Target, the 6-Cys domain of female gametocyte surface protein P47 from Plasmodium berghei: NIDGCDFTVPKGKGLYKNGFALSEINNDEEICTVHIGRGQNSNAAGLKCPYNLTPAHCFKHVLYEKKYKNGNNVFQTFLLDDVLRTVDIEYYYNAKLSAHIVGIPTIPEKSETVRCVCEHDGKKGIMELKISSSKN

Starting design, a minibinder of 79 residues: SPSPIQLSKPGVAALLKLIQRLVELREMAQKGKKKKAIKELKKFMKEFYEEYVKKFPEDERKFFIEMMKDALKLFEDAN

Predicted complex (target, then binder):
């Protein structure tokens, strides 16, 4: 029931609503999608990744797809403050527990999608955080 | 199922504290100390309610009460 991704336990067995042990995925990567914000269960999410996390300081920094004139859209590292155009964001990081938490008291006017990638032994768990700010 | 909620700033801060404690206790339970983790969870939930939850508006109180109930069930049902 907690919104988030735990990449250390089998699907459905962890504290977080979503996630999977990286050793379980059949492909080289799998997406763990989490929705927060307006109209969602809440406005906060967690991530557990004791492995190689990109960006290392998720959720303060996140991967965000920026569109360029040439149409080549790639995920690059941005401050979440800049993506959401607000500094009213609560961040928590506990290195010993490999736990990252974000809370967004003021939901932005525009919906955004950001990513943090947890990698171990050639397997990637992609946390895709969808922050809903639309009325519908 | 619970209604969607946009927590206030103090509500978000409280939620982060709750999640932090749940993560700590889940680690304890996974290391074979399930009974101790449940005992500590119940203690924390009582203190968390008195310190934070009872002071919040009704919609936030309902959200936290439901989350704590779900957390306890998760810990009790886990192997």

All structures and binding effects described here came from computation, not measurement. The site centred on strands of the target bearing A44, I101 and G103, with the hydrophobic I2, L15, L97 and P105 around them and charges at K48, D88 and E90. The binder laid helix 1 across this surface, flanked by its N-terminal loop and helix 3. Each variant made one substitution in the incumbent, the best design up to that point.

The first substitution was M67Y, in helix 3, where the methionine had no lasting contact with the target. Its predicted effect on binding was positive, and the variant became the incumbent. Y67 rested against the target's I2, suggesting that the rigid ring covered hydrophobic surface that the flexible methionine had left open. Some contacts near the binder's N-terminus dropped out, including a salt bridge from K9 to the target's D88.

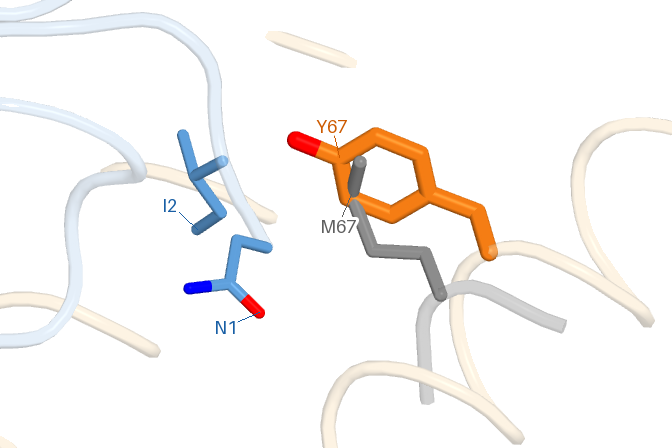
M67Y beside target N1 and I2, with the old side chain in gray, the new one in orange and target residues in blue. In every panel, a dashed line is a polar contact in that particular model; the text counts only contacts that most of the models share.

I19T changed a residue in the middle of helix 1 that lay against the target's I2 and I101. Relative to the incumbent, it was likely very detrimental to binding. T19 still reached both partners, but the binder's V23 lost the target's L15. Threonine probably supplied less nonpolar surface while placing a hydroxyl among hydrophobic side chains, a reminder that the same neighbours need not mean an equally good fit.

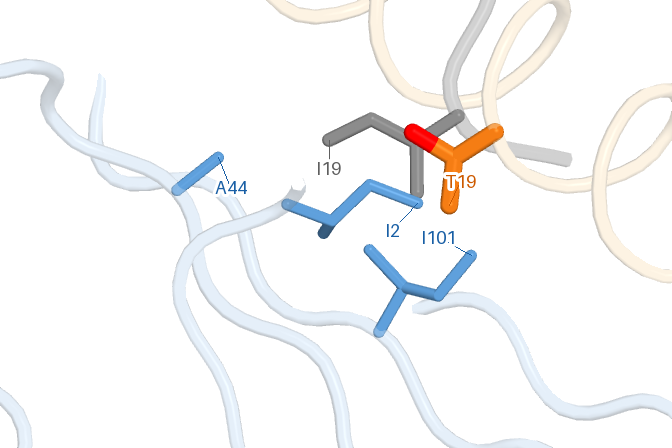
I19T with target I2, A44 and I101.

A13K lengthened a helix 1 residue that only grazed the target's E90. Predicted affinity turned out essentially unchanged, and alanine stayed. K13 lay against E90 without forming a salt bridge, so any attraction may have been offset by the cost of restraining a long side chain.

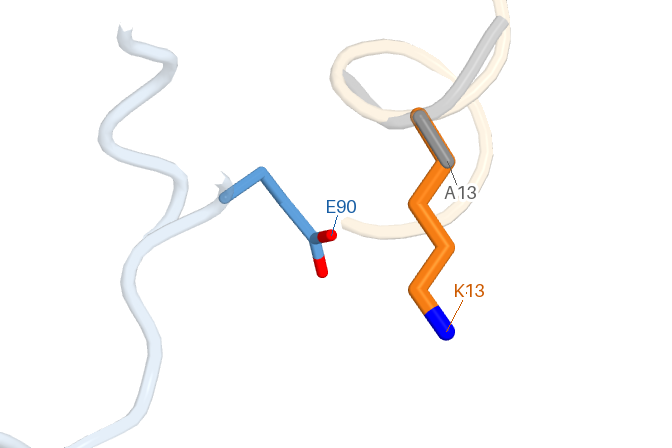
A13K with target E90.

K9R altered the start of helix 1, where the lysine touched the target's D88 and P105. With it, the binder likely ranked below the incumbent. R9 kept the P105 contact and formed a salt bridge with D88, which looked favourable, so the contacts did not explain the decline.

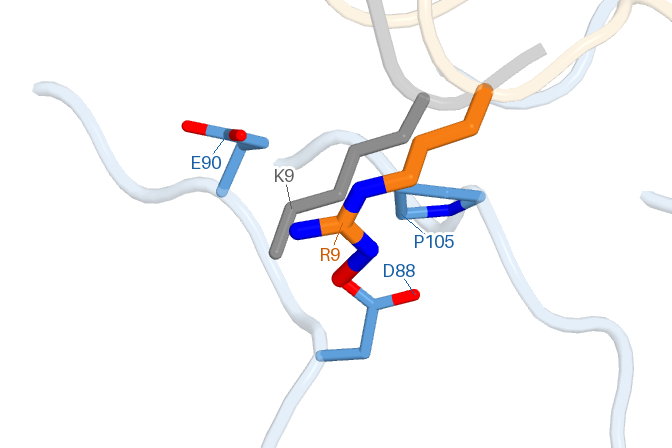
K9R with target D88, E90 and P105.

L22P replaced a helix 1 leucine that sat against the target's I2 and L15. The computed effect on binding was strongly negative. The variant could not be placed reliably on the target, leaving no contacts to interpret. Proline lacks the backbone NH needed for helical hydrogen bonding, and it probably distorted the main binding helix as well as removing the leucine's packing.

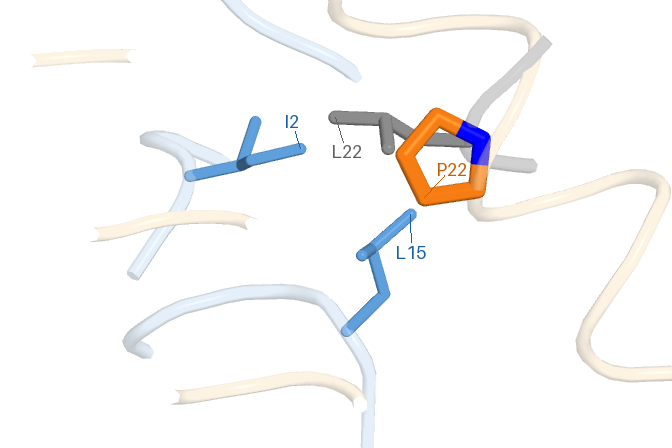
L22P laid onto the incumbent's pose, with target I2 and L15.

Q6F fell in the N-terminal loop, where the glutamine brushed the target's R38, N43 and I107. It was predicted to be highly detrimental compared with the incumbent. F6 pressed against all three and the target's P105, while the binder's P4 and L16 lost the target's G39 and V102, respectively. The ring may have shifted the loop or shielded polar groups from water, but the contacts gave no clear reason for so large a drop.

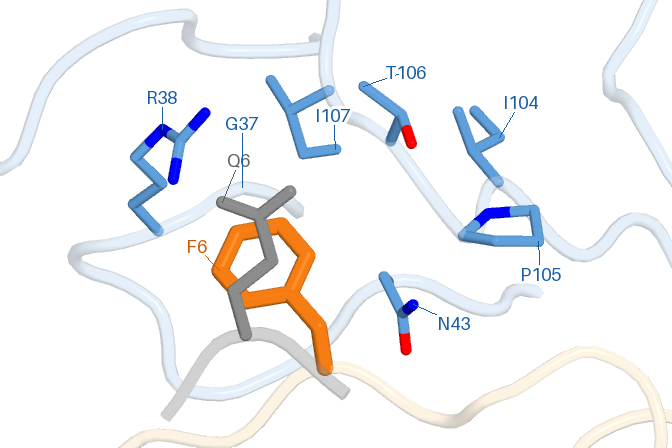
Q6F among target residues including R38, N43, P105 and I107.

Y67K exchanged the helix 3 ring resting on the target's I2 for a charged chain. Modelled affinity came out lower than the incumbent's. K67 made hydrogen bonds to the target's N41 and the backbone of its N1, but no longer covered I2. Surface hydrogen bonds compete with water, and these apparently did not repay the lost packing.

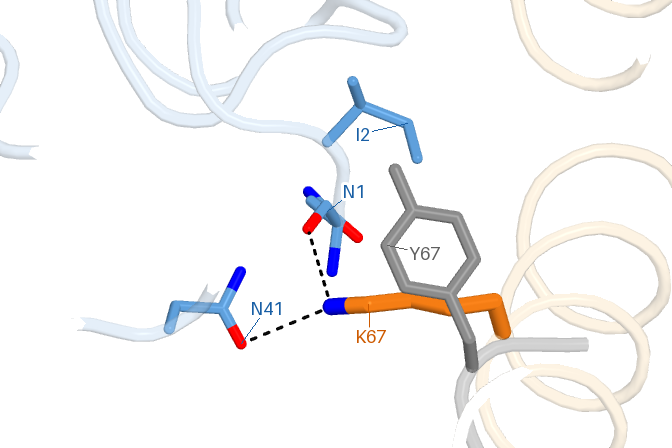
Y67K with target N1, I2 and N41.

L16K put a charge where a helix 1 leucine met the target's E90, I101 and V102. The variant was expected to rank far below the incumbent, and no dependable bound arrangement emerged. Although E90 offered an opposite charge nearby, the likely problem was burying an ammonium group against the hydrophobic face of the strands.

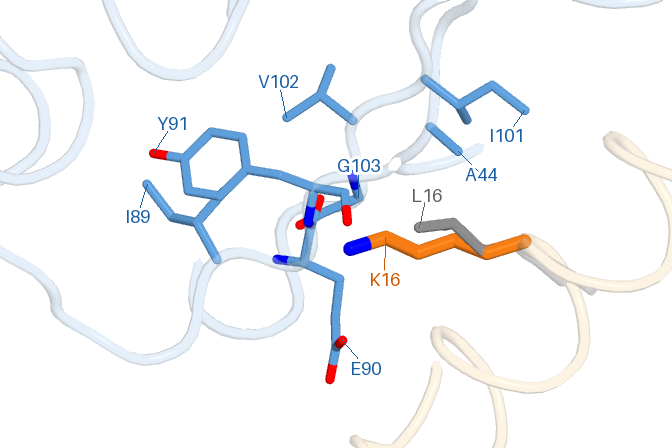
L16K laid onto the incumbent's pose, with target residues including A44, E90, I101 and V102.

R26W, further along helix 1, replaced an arginine that touched the target's L15 and hydrogen-bonded to the backbone of its K13. The predicted effect was positive, and this variant, carrying Y67 and W26, became the incumbent. W26 gave up the hydrogen bond and lay over the target's G14 and L15. Glycine leaves the backbone accessible to a flat ring, which plausibly let the indole fit closely against this loop.

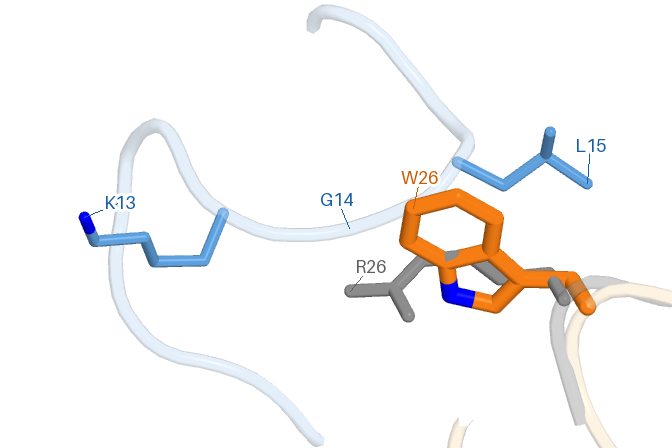
R26W with target K13, G14 and L15.

Y67A cut the side chain that covered the target's I2 down to a methyl group. Relative to the new incumbent, it was likely detrimental. A67 had no persistent partner on the target. As methionine and lysine had also missed I2 and fared worse than tyrosine, this supported the inference that the I2 contact was what mattered here.

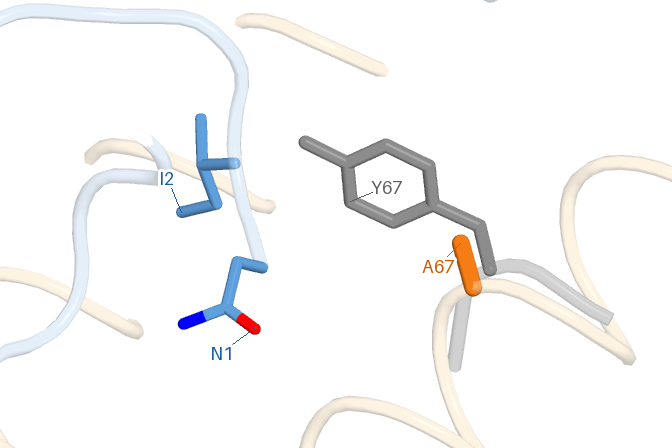
Y67A with target N1 and I2.

P4T changed a proline in the N-terminal loop that touched the target's G39. Computed affinity turned out about the same, so proline was retained. T4 met both G39 and Q40, and the binder's P2 and V12 picked up the target's N41 and I104, respectively. These additions near the rim of the site apparently counted for little.

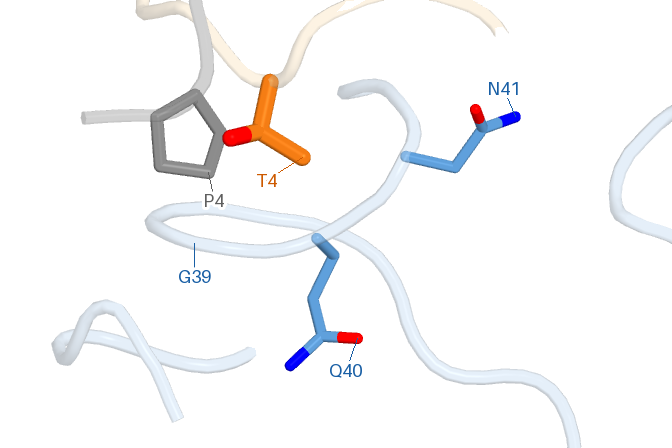
P4T with target G39, Q40 and N41.

F75Y added a hydroxyl to a helix 3 ring that scarcely reached the target's L15. With it, the binder likely ranked alongside the incumbent, which kept its place. Y75 was just as marginal to the interface, presumably leaving the hydroxyl little to gain or disturb.

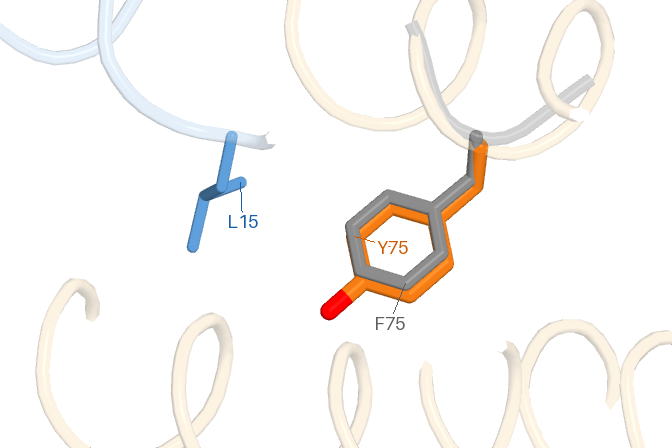
F75Y with target L15.

E27R reversed the charge of a helix 1 glutamate that formed a salt bridge with the target's K48 and leaned on its L97. The modelled effect on binding was negative. R27 kept the L97 contact and hydrogen-bonded to the backbone of the target's K96, but the salt bridge was gone. Trading a complementary charge for a like one near K48 probably outweighed the new bond.

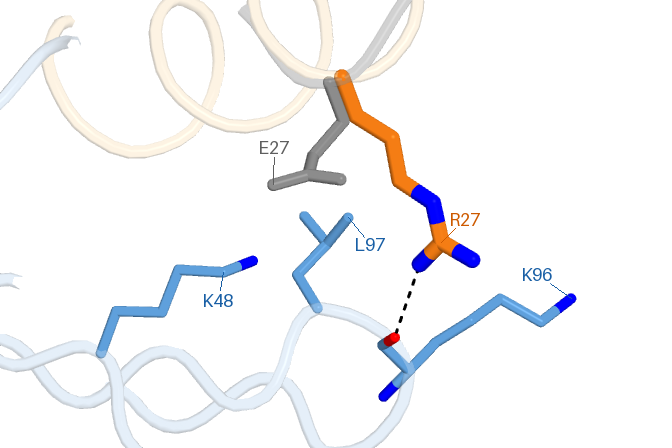
E27R with target K48, K96 and L97.

L16V shortened the helix 1 leucine that lay against the target's E90, I101 and V102. It was likely beneficial for binding, and V16 joined Y67 and W26 in the incumbent. V16 contacted only I101, which the binder's Q20 now reached too, while its V23 left the target's L97. A smaller side chain that was still nonpolar, unlike lysine, may have let the helix settle more comfortably on the strands.

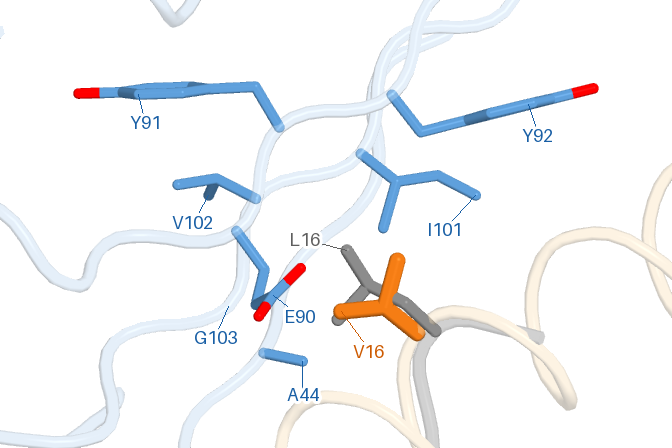
L16V among target residues including A44, E90, I101 and V102.

E24W put a large ring in place of a helix 1 glutamate that touched the target's L97. Predicted affinity was effectively unchanged, and the substitution was not carried forward. W24 also touched L97, as did the binder's V23 once more. The ring found no new partner and perhaps remained largely exposed to water.

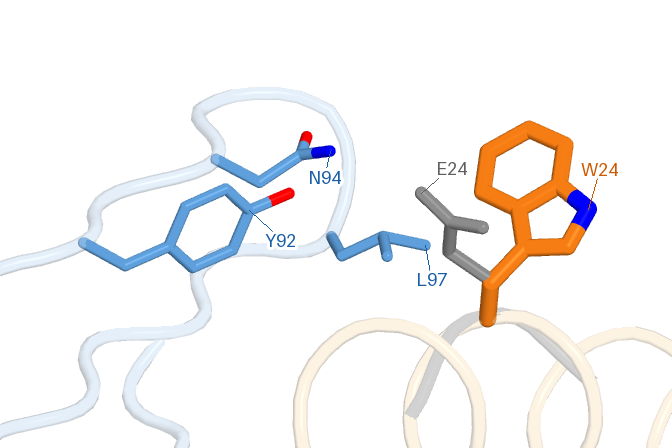
E24W with target Y92, N94 and L97.

K9H replaced the helix 1 lysine lying against the target's D88 and P105. The variant was expected to rank level with the incumbent, so lysine stayed. H9 kept both contacts and added a hydrogen bond to the target's E90, which may only have balanced the loss of a full positive charge beside two acidic residues.

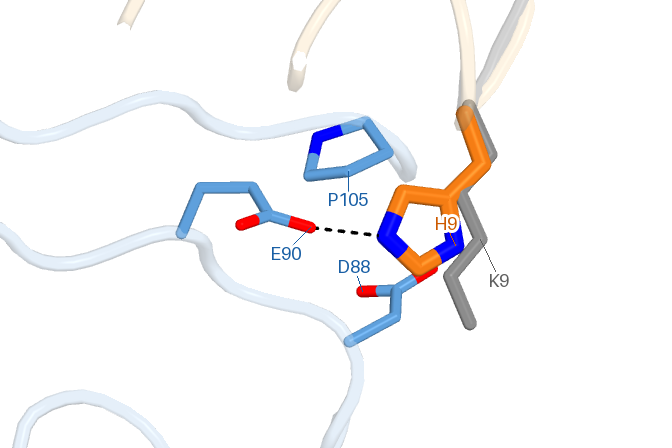
K9H with target D88, E90 and P105.

The best design overall combined M67Y, R26W and L16V. It was predicted to bind far better than the starting design, and its interface was modelled with confidence.

Final design: SPSPIQLSKPGVAALVKLIQRLVELWEMAQKGKKKKAIKELKKFMKEFYEEYVKKFPEDERKFFIEYMKDALKLFEDAN

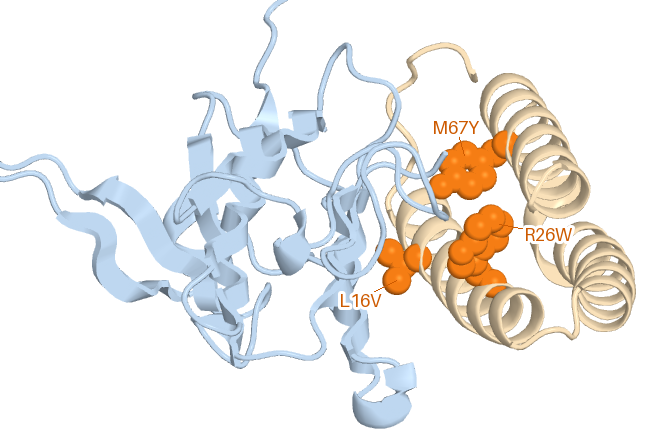
The whole final complex, with the target in pale blue, the binder in pale orange and the substituted side chains V16, W26 and Y67 as orange spheres.

Taken together, the predictions favoured a binder with an unbroken helix 1 presenting a nonpolar face to the target's I2, L15 and I101. That meant a compact hydrophobic side chain at binder position 16, with valine ahead of leucine, along with isoleucine at 19 and leucine at 22. Aromatic rings were preferred at two flanking positions: tryptophan at 26 over the target's G14 and L15, and tyrosine at 67 against its I2. Position 27 was better served by an acid paired with the target's K48. Positions 4, 13, 24 and 75 tolerated the substitutions tried without gaining from them, as position 9 did with histidine. The predictions argued against lysine at 16, a small polar residue at 19, proline at 22, arginine at 9 or 27, phenylalanine at 6 and removal of the ring at 67. On this target they rewarded well-fitted hydrophobic packing more than extra polar contacts around the edge.